Target, a lumazine-binding protein from Weeksellaceae: MENKNANSITDYEAIINTMKTYTEGFRTGDTKIFNDVFTKDAVMYGYWNGHFVEGSIENLYASVKQAGAAPNIISHVSILDKTTTTALVRNEVEANATGDNFTEFHSLIKEGDVWKIVSKVFHKYDH

Starting nanobody, numbered sequentially along its chain: QVQLQESGGGLVQPGGSLRLSCAASGFTDSIKIMGWFRQAPGKEREFVAASLLYFPGTNYADSVKGRFTISTDNAKNTVYLQMNSLNSGDTAVYYCAAARSSRLTNVGPEDFDYWGQGTQVTVSS

This is the structural model for those sequences.
Amino acid sequence: MENKNANSITDYEAIINTMKTYTEGFRTGDTKIFNDVFTKDAVMYGYWNGHFVEGSIENLYASVKQAGAAPNIISHVSILDKTTTTALVRNEVEANATGDNFTEFHSLIKEGDVWKIVSKVFHKYDH
Amino acid sequence: QVQLQESGGGLVQPGGSLRLSCAASGFTDSIKIMGWFRQAPGKEREFVAASLLYFPGTNYADSVKGRFTISTDNAKNTVYLQMNSLNSGDTAVYYCAAARSSRLTNVGPEDFDYWGQGTQVTVSS
């Protein structure tokens, strides 16, 4: 029996809405928005100007507070795969507050009725 | 092993400015955060400011926000503290500190792995 529950349109829309809220945190520079998007112990990894970055997602919040709003930020989200409780997302990001562009991979978990990001892994482009 | 050496302390008038420096040497590749604490006589060592070394991000104690600015020069393994609008409450020994943890919101002395010897800042007329 094929069951559409793991692929319900409502879950796809909810995951996309979490990523839109994530982008809104950058657009406005309001880091309180990230409390609705990330789990408490979420983590971030990537390379920044050749240096390995790792640790708590709170380092992203500090970075956004320092850099301020990104009024021209744009993003494109692709859901790579999901289950009823987990998701993998690719996010293309352009024009953040420092003028940088990224490809990001996010892992999400469903907590109750809300999808939240547990990890951010980013690639920063040079230009 | 990491060694931290502060400089730039001294005597300054109320409303004046000072710039502290801290140079790190030894096995510095593992350090993720550098920052500053201060200790007045008879008081506990308190957090002042910290910066991620290789990613944008800073944290400040409420008592210094807007007056103090932390910055880094990673080519020299050095952190700076620009202290403006100084008042008598800023009189303390200022300690450079470094941590292998990248958790910028940790503000306790026990969250930092390496310490300098301290530099005296005195604000008086």

All structures and mutation effects described here are inferred from computational predictions rather than measured.

## Mutant 1: G57A

Problem: What does adding a methyl group to the binder's CDR2 loop, with G57A, do?

Solution: The modelled interface improves, and this mutant becomes the baseline. G57 makes a backbone hydrogen bond to target Q66, whereas A57 rests against A62 and S63 on a target helix. The added packing seems to outweigh losing that bond and another between binder L104 and target N59.

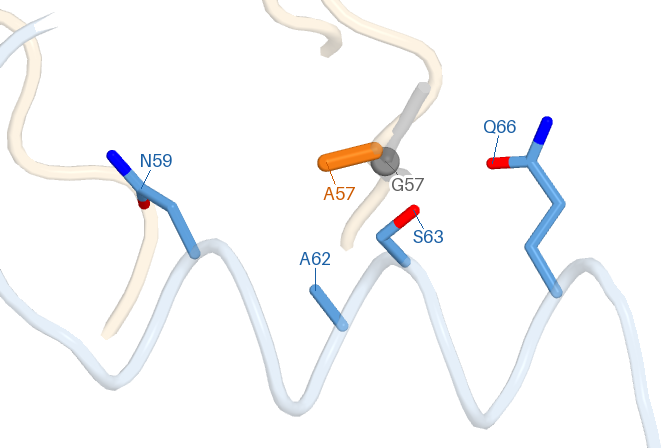
G57A is shown with the old residue in gray, the new in orange, and target N59, A62, S63 and Q66 in blue. Dashes in these pictures mark polar contacts in a single prediction; a bond that most other predictions lack is treated as absent in the text.

## Mutant 2: S102T

Problem: How does the binder respond to S102T, which branches a small polar side chain in CDR3?

Solution: It is predicted to bind more weakly, so the baseline stands. S102 hydrogen bonds with target N59 and the backbone of E54, but T102 only grazes target F52 and E54. The binder shifts, gaining contacts with target H51 and F52 while losing its salt bridge to E54 and packing against N59 and W48.

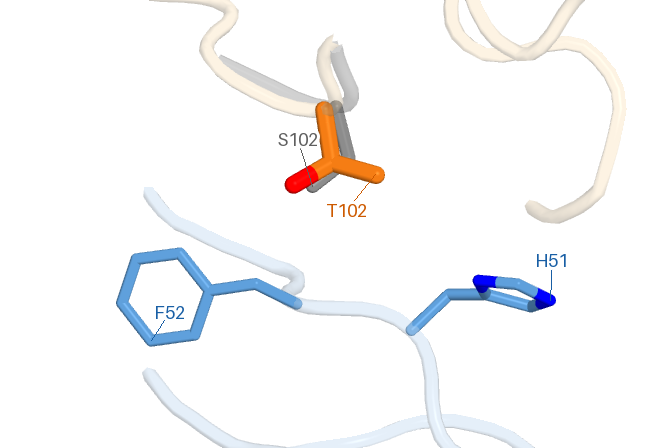
S102T appears beside target H51 and F52, with the old binder laid onto the new pose.

## Mutant 3: F55L+R103N

Problem: What follows from F55L+R103N, which removes a ring from CDR2 and a charge from CDR3?

Solution: The modelled interface deteriorates sharply. In the baseline, F55 lies against target M44, W48, V53 and S63, while R103 only brushes target N59. The mutant cannot be placed reliably. Losing the ring is the likelier cause, though the two mutations are not separated.

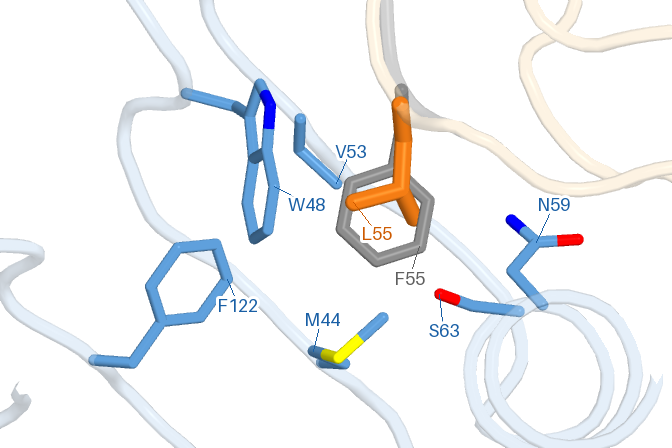
F55L is shown among target M44, W48, V53, N59, S63 and F122.

## Mutant 4: F55M

Problem: How does a flexible hydrophobic side chain compare with the CDR2 ring in F55M?

Solution: This mutation is expected to hurt greatly. M55 still reaches M44, W48 and V53 on the target's strands but loses S63 on the helix, and a new backbone hydrogen bond from binder A57 to target Q66 does not compensate. A flat, rigid ring probably fills the space between strands and helix better.

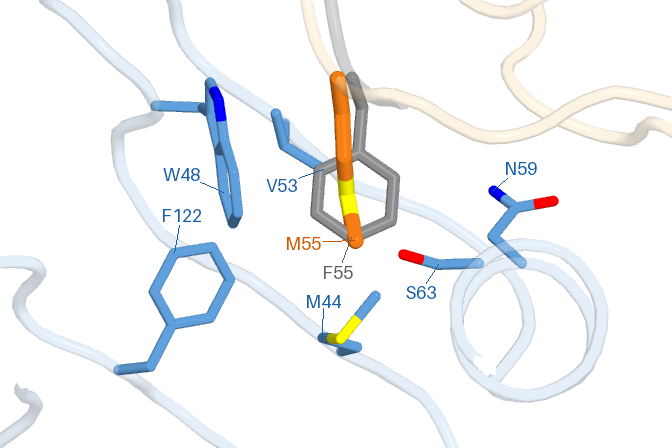
F55M is drawn with target M44, W48, V53, N59, S63 and F122.

## Mutant 5: F55M+T58L

Problem: What if that methionine comes with a leucine further along CDR2, as F55M+T58L?

Solution: Binding is predicted to be much weaker, and no dependable pose emerges. Leucine lacks the hydroxyl with which T58 can hydrogen bond to target Q66. Since F55M is already very costly alone, the effect of T58L is unclear.

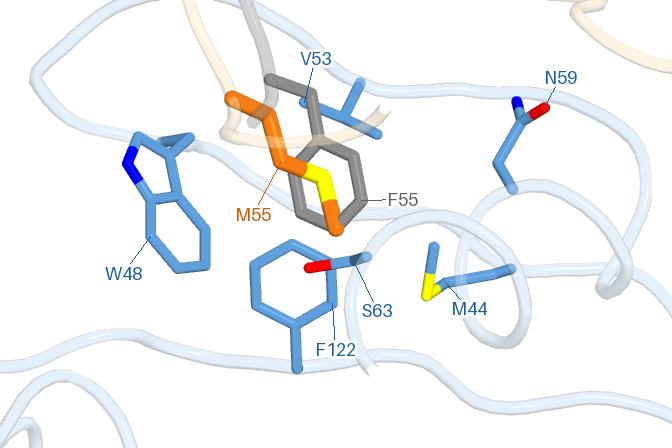
The F55M mutation of this pair is shown near target M44, W48, V53 and S63.

## Mutant 6: K32N+R103Y

Problem: What is the effect of K32N+R103Y, which removes positive charges from CDR1 and CDR3?

Solution: The pair is expected to hurt. K32 forms a salt bridge with target E54, whereas N32 finds no lasting partner, and binder T58 loses its backbone bond to target Q66. Y103 gains packing against target G55 and S56, as does binder S102 against E54, but this apparently does not repay the lost polar contacts.

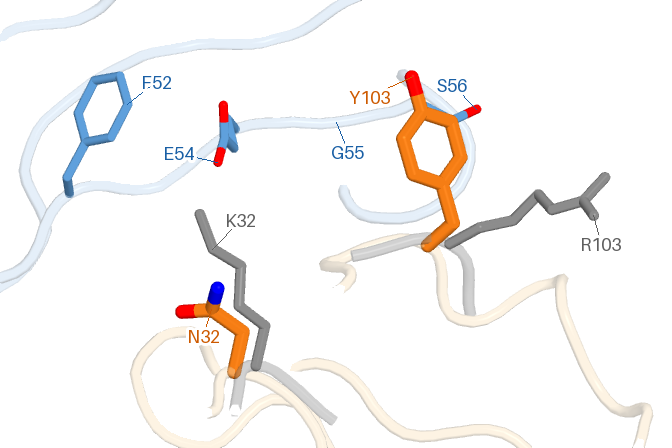
K32N+R103Y is shown with target F52, E54, G55 and S56.

## Mutant 7: F55V+P56T

Problem: How do two neighbouring branched residues, F55V+P56T, fare in CDR2?

Solution: The modelled interface deteriorates greatly, leaving the binder's position uncertain. Baseline P56 joins F55 against target W48 and makes a backbone hydrogen bond to target S63. Valine may be too short to replace the ring, and losing proline may loosen the loop.

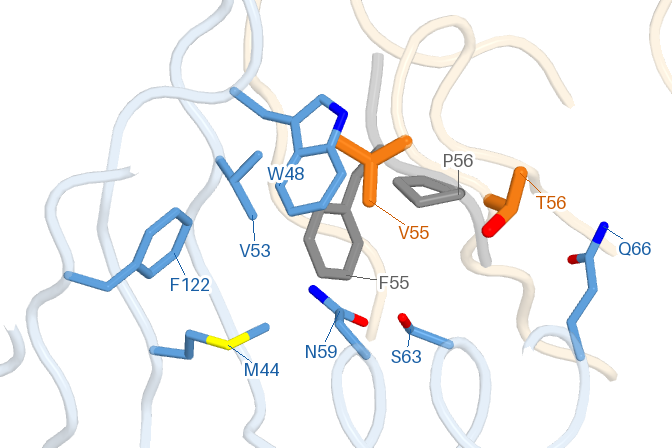
F55V+P56T appears with target M44, W48, V53, S63 and Q66.

## Mutant 8: L104P

Problem: What happens when L104P puts a proline into CDR3?

Solution: The mutant is predicted to bind more weakly. L104 only skims target N59 and A62, while P104 settles against N59, as does binder F55. These added contacts do not explain the decline, though proline might constrain the loop unfavorably.

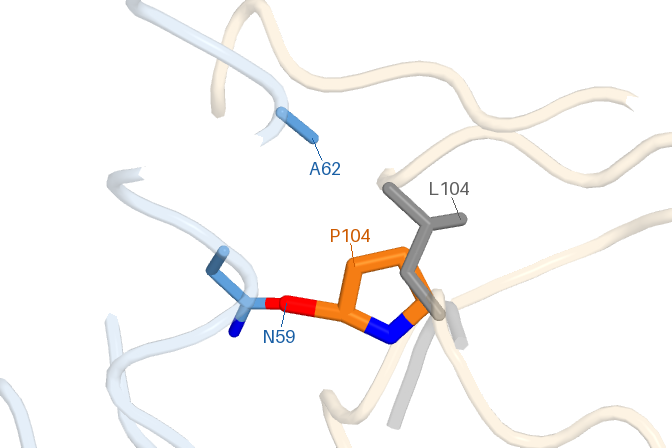
L104P is shown beside target N59 and A62.

## Mutant 9: A57V

Problem: What does enlarging the CDR2 alanine with A57V do?

Solution: It is expected to hurt badly, and the baseline still carries only G57A. A57 fits against target A62 and S63, but the valine mutant has no trustworthy pose. Taken with glycine, this suggests room beside the helix for a methyl group and little more.

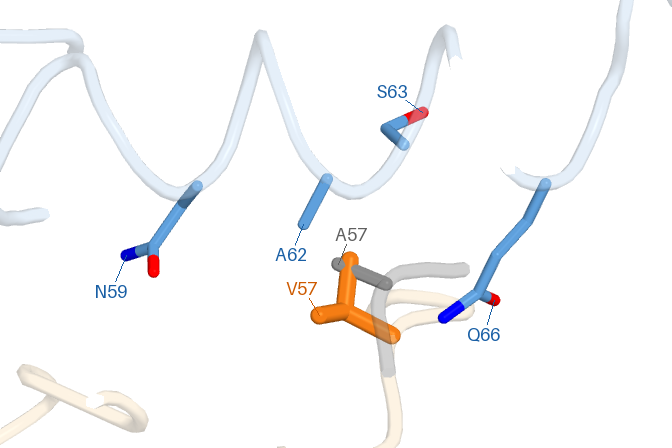
A57V is drawn with target N59, A62, S63 and Q66.

## Mutant 10: F55Y+T58S

Problem: What comes of F55Y+T58S, which adds a hydroxyl and removes a methyl in CDR2?

Solution: The mutant is predicted to bind more tightly, and both mutations enter the baseline. Y55 keeps the ring's contacts with target M44, W48, V53 and S63 and adds N59. S58 preserves threonine's hydrogen bonding to target Q66. Tyrosine may suit a hydrophobic patch with a polar rim, but neither mutation can be credited alone.

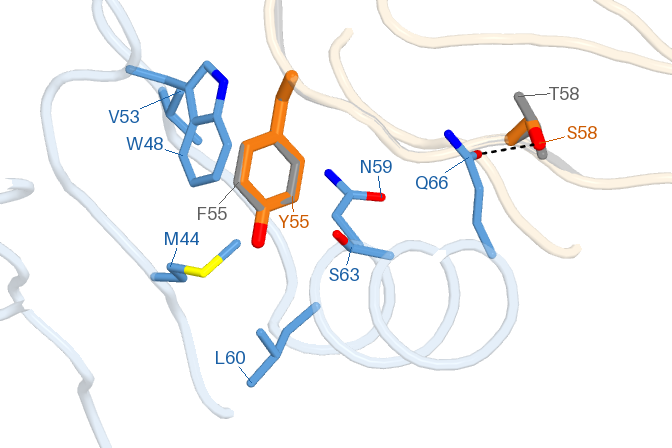
F55Y+T58S is shown with target M44, W48, V53, N59, L60, S63 and Q66.

## Mutant 11: S58Y

Problem: How does CDR2 respond to another aromatic residue, through S58Y?

Solution: The modelled interface deteriorates steeply. Y58 leans on target Q66 instead of hydrogen bonding to it, and binder A57 loses its contact with target A62. Tyrosine has a hydroxyl too, but probably holds it too far from the backbone to do serine's job.

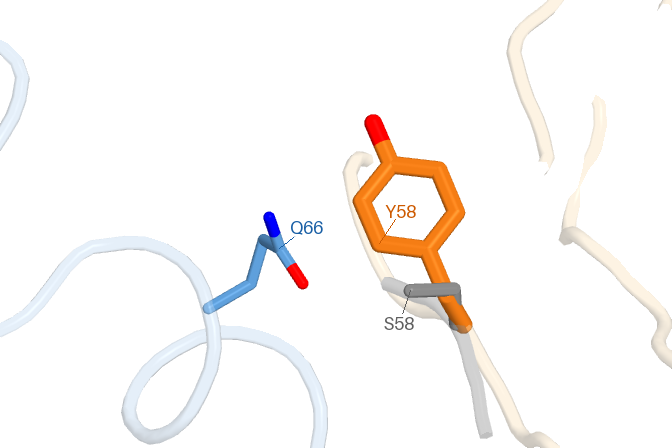
S58Y appears next to target Q66.

## Mutant 12: Y54F

Problem: What changes when Y54F removes a hydroxyl from CDR2?

Solution: Predicted binding is about the same, and the baseline keeps Y54. Either ring lies against H51 on a target strand, so the hydroxyl appears to contribute little.

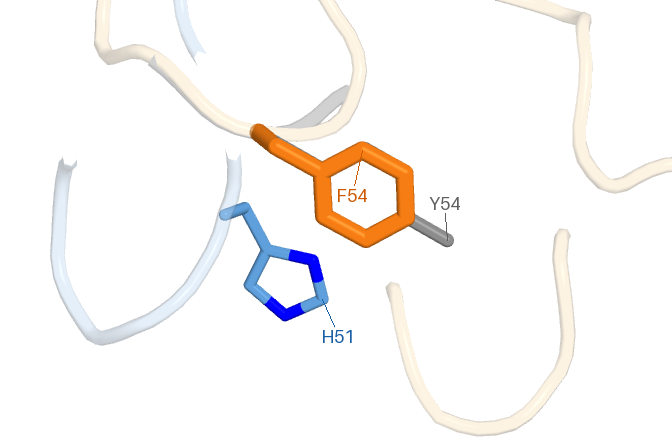
Y54F is shown beside target H51.

## Mutant 13: Y55L+P56S

Problem: How does the binder fare with Y55L+P56S, which replaces two cyclic side chains in CDR2?

Solution: Much weaker binding is predicted, with no reliable placement on the target. The pair removes both the aromatic ring that covers the target's hydrophobic patch and the proline against target W48. Either loss could be responsible.

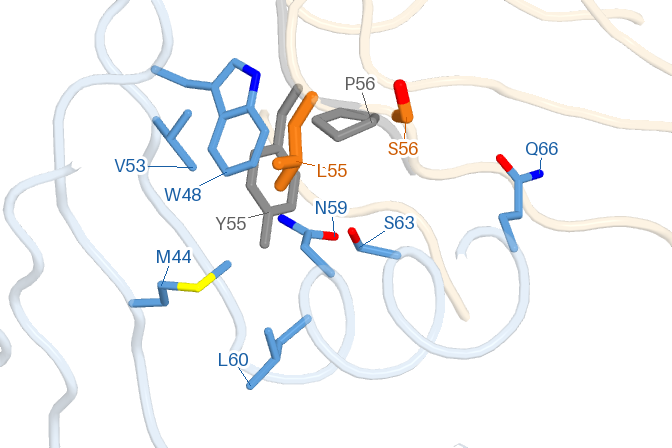
Y55L+P56S is drawn with target M44, W48, V53, S63 and Q66.

## Mutant 14: S102T+T105V

Problem: What does S102T+T105V do by making CDR3 somewhat more hydrophobic?

Solution: The pair is expected to help and joins the baseline. T102 keeps serine's hydrogen bonds to target N59 and the E54 backbone, and adds packing against E54. V105 stays against target E58 without threonine's hydrogen bond, while binder Y55 loses contact with N59. S102T alone is unfavorable on the earlier baseline, so its effect may depend on V105 or the intervening CDR2 mutations, or V105 may supply the gain itself.

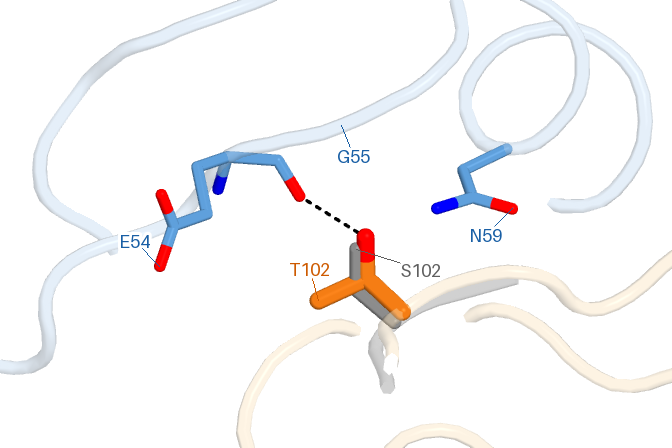
The S102T mutation of this pair is shown with target E54, G55 and N59.

## Mutant 15: Y55Q

Problem: How does a polar amide compare with the CDR2 tyrosine in Y55Q?

Solution: The modelled interface deteriorates severely. Y55 spans target M44, W48, V53 and S63, whereas the glutamine mutant has no well-defined pose. An amide can form hydrogen bonds, but likely offers too little flat, nonpolar surface for this patch.

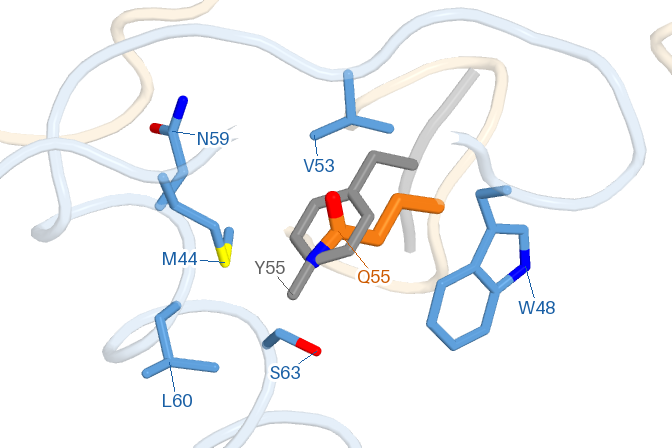
Y55Q appears among target M44, W48, V53, N59, L60 and S63.

## Mutant 16: Y54L+Y55S

Problem: What results from replacing the adjacent CDR2 tyrosines with Y54L+Y55S?

Solution: These mutations are expected to hurt greatly. Without the rings that meet target H51 and the patch around W48, the binder cannot be positioned with confidence. The other position 55 mutants point toward tiny S55 as a cause, although L54 may contribute.

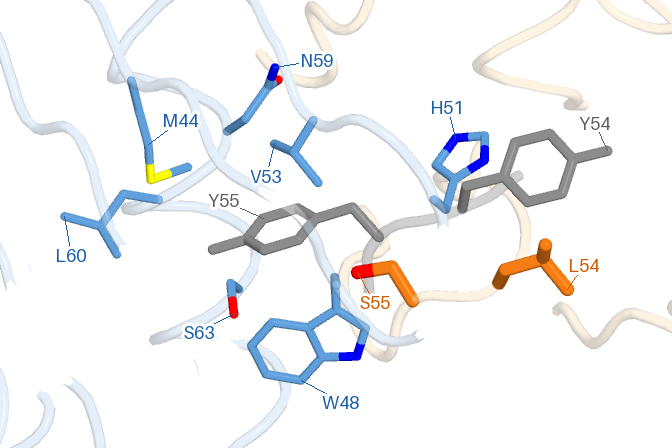
Y54L+Y55S is shown with target M44, W48, H51, V53 and S63.

## Mutant 17: L52P+P56T

Problem: What happens when L52P+P56T moves the proline to an earlier place in CDR2?

Solution: The mutant is predicted to bind far more weakly, and the baseline stands. L52 normally touches target N59 while P56 meets target W48 and S63, but the mutant yields no convincing pose. Relocating a proline may reshape the loop that presents Y55.

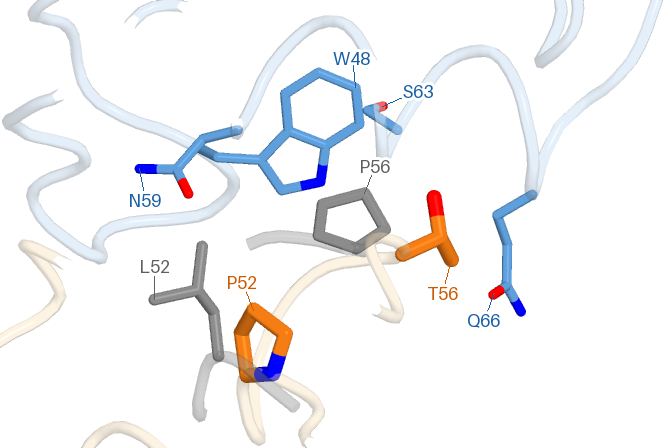
L52P+P56T is drawn with target W48, N59, S63 and Q66.

## What the target wants

The best design is mutant 14, which carries F55Y+G57A+T58S+S102T+T105V. It is predicted to bind far more tightly than the starting nanobody, with moderate confidence in its modelled interface.

Final sequence: QVQLQESGGGLVQPGGSLRLSCAASGFTDSIKIMGWFRQAPGKEREFVAASLLYYPASNYADSVKGRFTISTDNAKNTVYLQMNSLNSGDTAVYYCAAARSTRLVNVGPEDFDYWGQGTQVTVSS

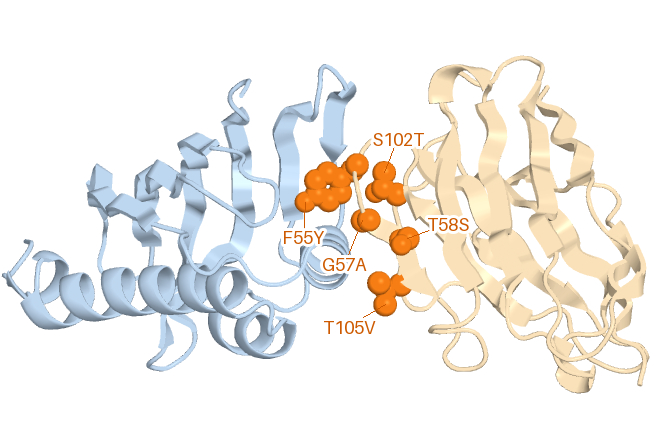
The whole final complex shows the target in pale blue and the binder in pale orange, with side chains that differ from the start as orange spheres.

The predictions favor an interface carried mainly by CDR2, centred on an aromatic ring at binder position 55 against target M44, W48, V53 and S63. Around it, they favor alanine at 57 against the target helix and a small hydroxyl residue at 58 to hydrogen bond with target Q66. Tyrosine or phenylalanine serves at 54, against target H51. Binder L52 and P56 are sensible to retain, although neither is mutated alone.

In CDR3, the predictions favor T102 together with V105, meeting target E54, N59 and E58. They disfavor nonaromatic residues at 55, bulk at 57 or 58, proline at 104 and the pair K32N+R103Y. Overall, they reward small adjustments that preserve the central ring and fit closely around it.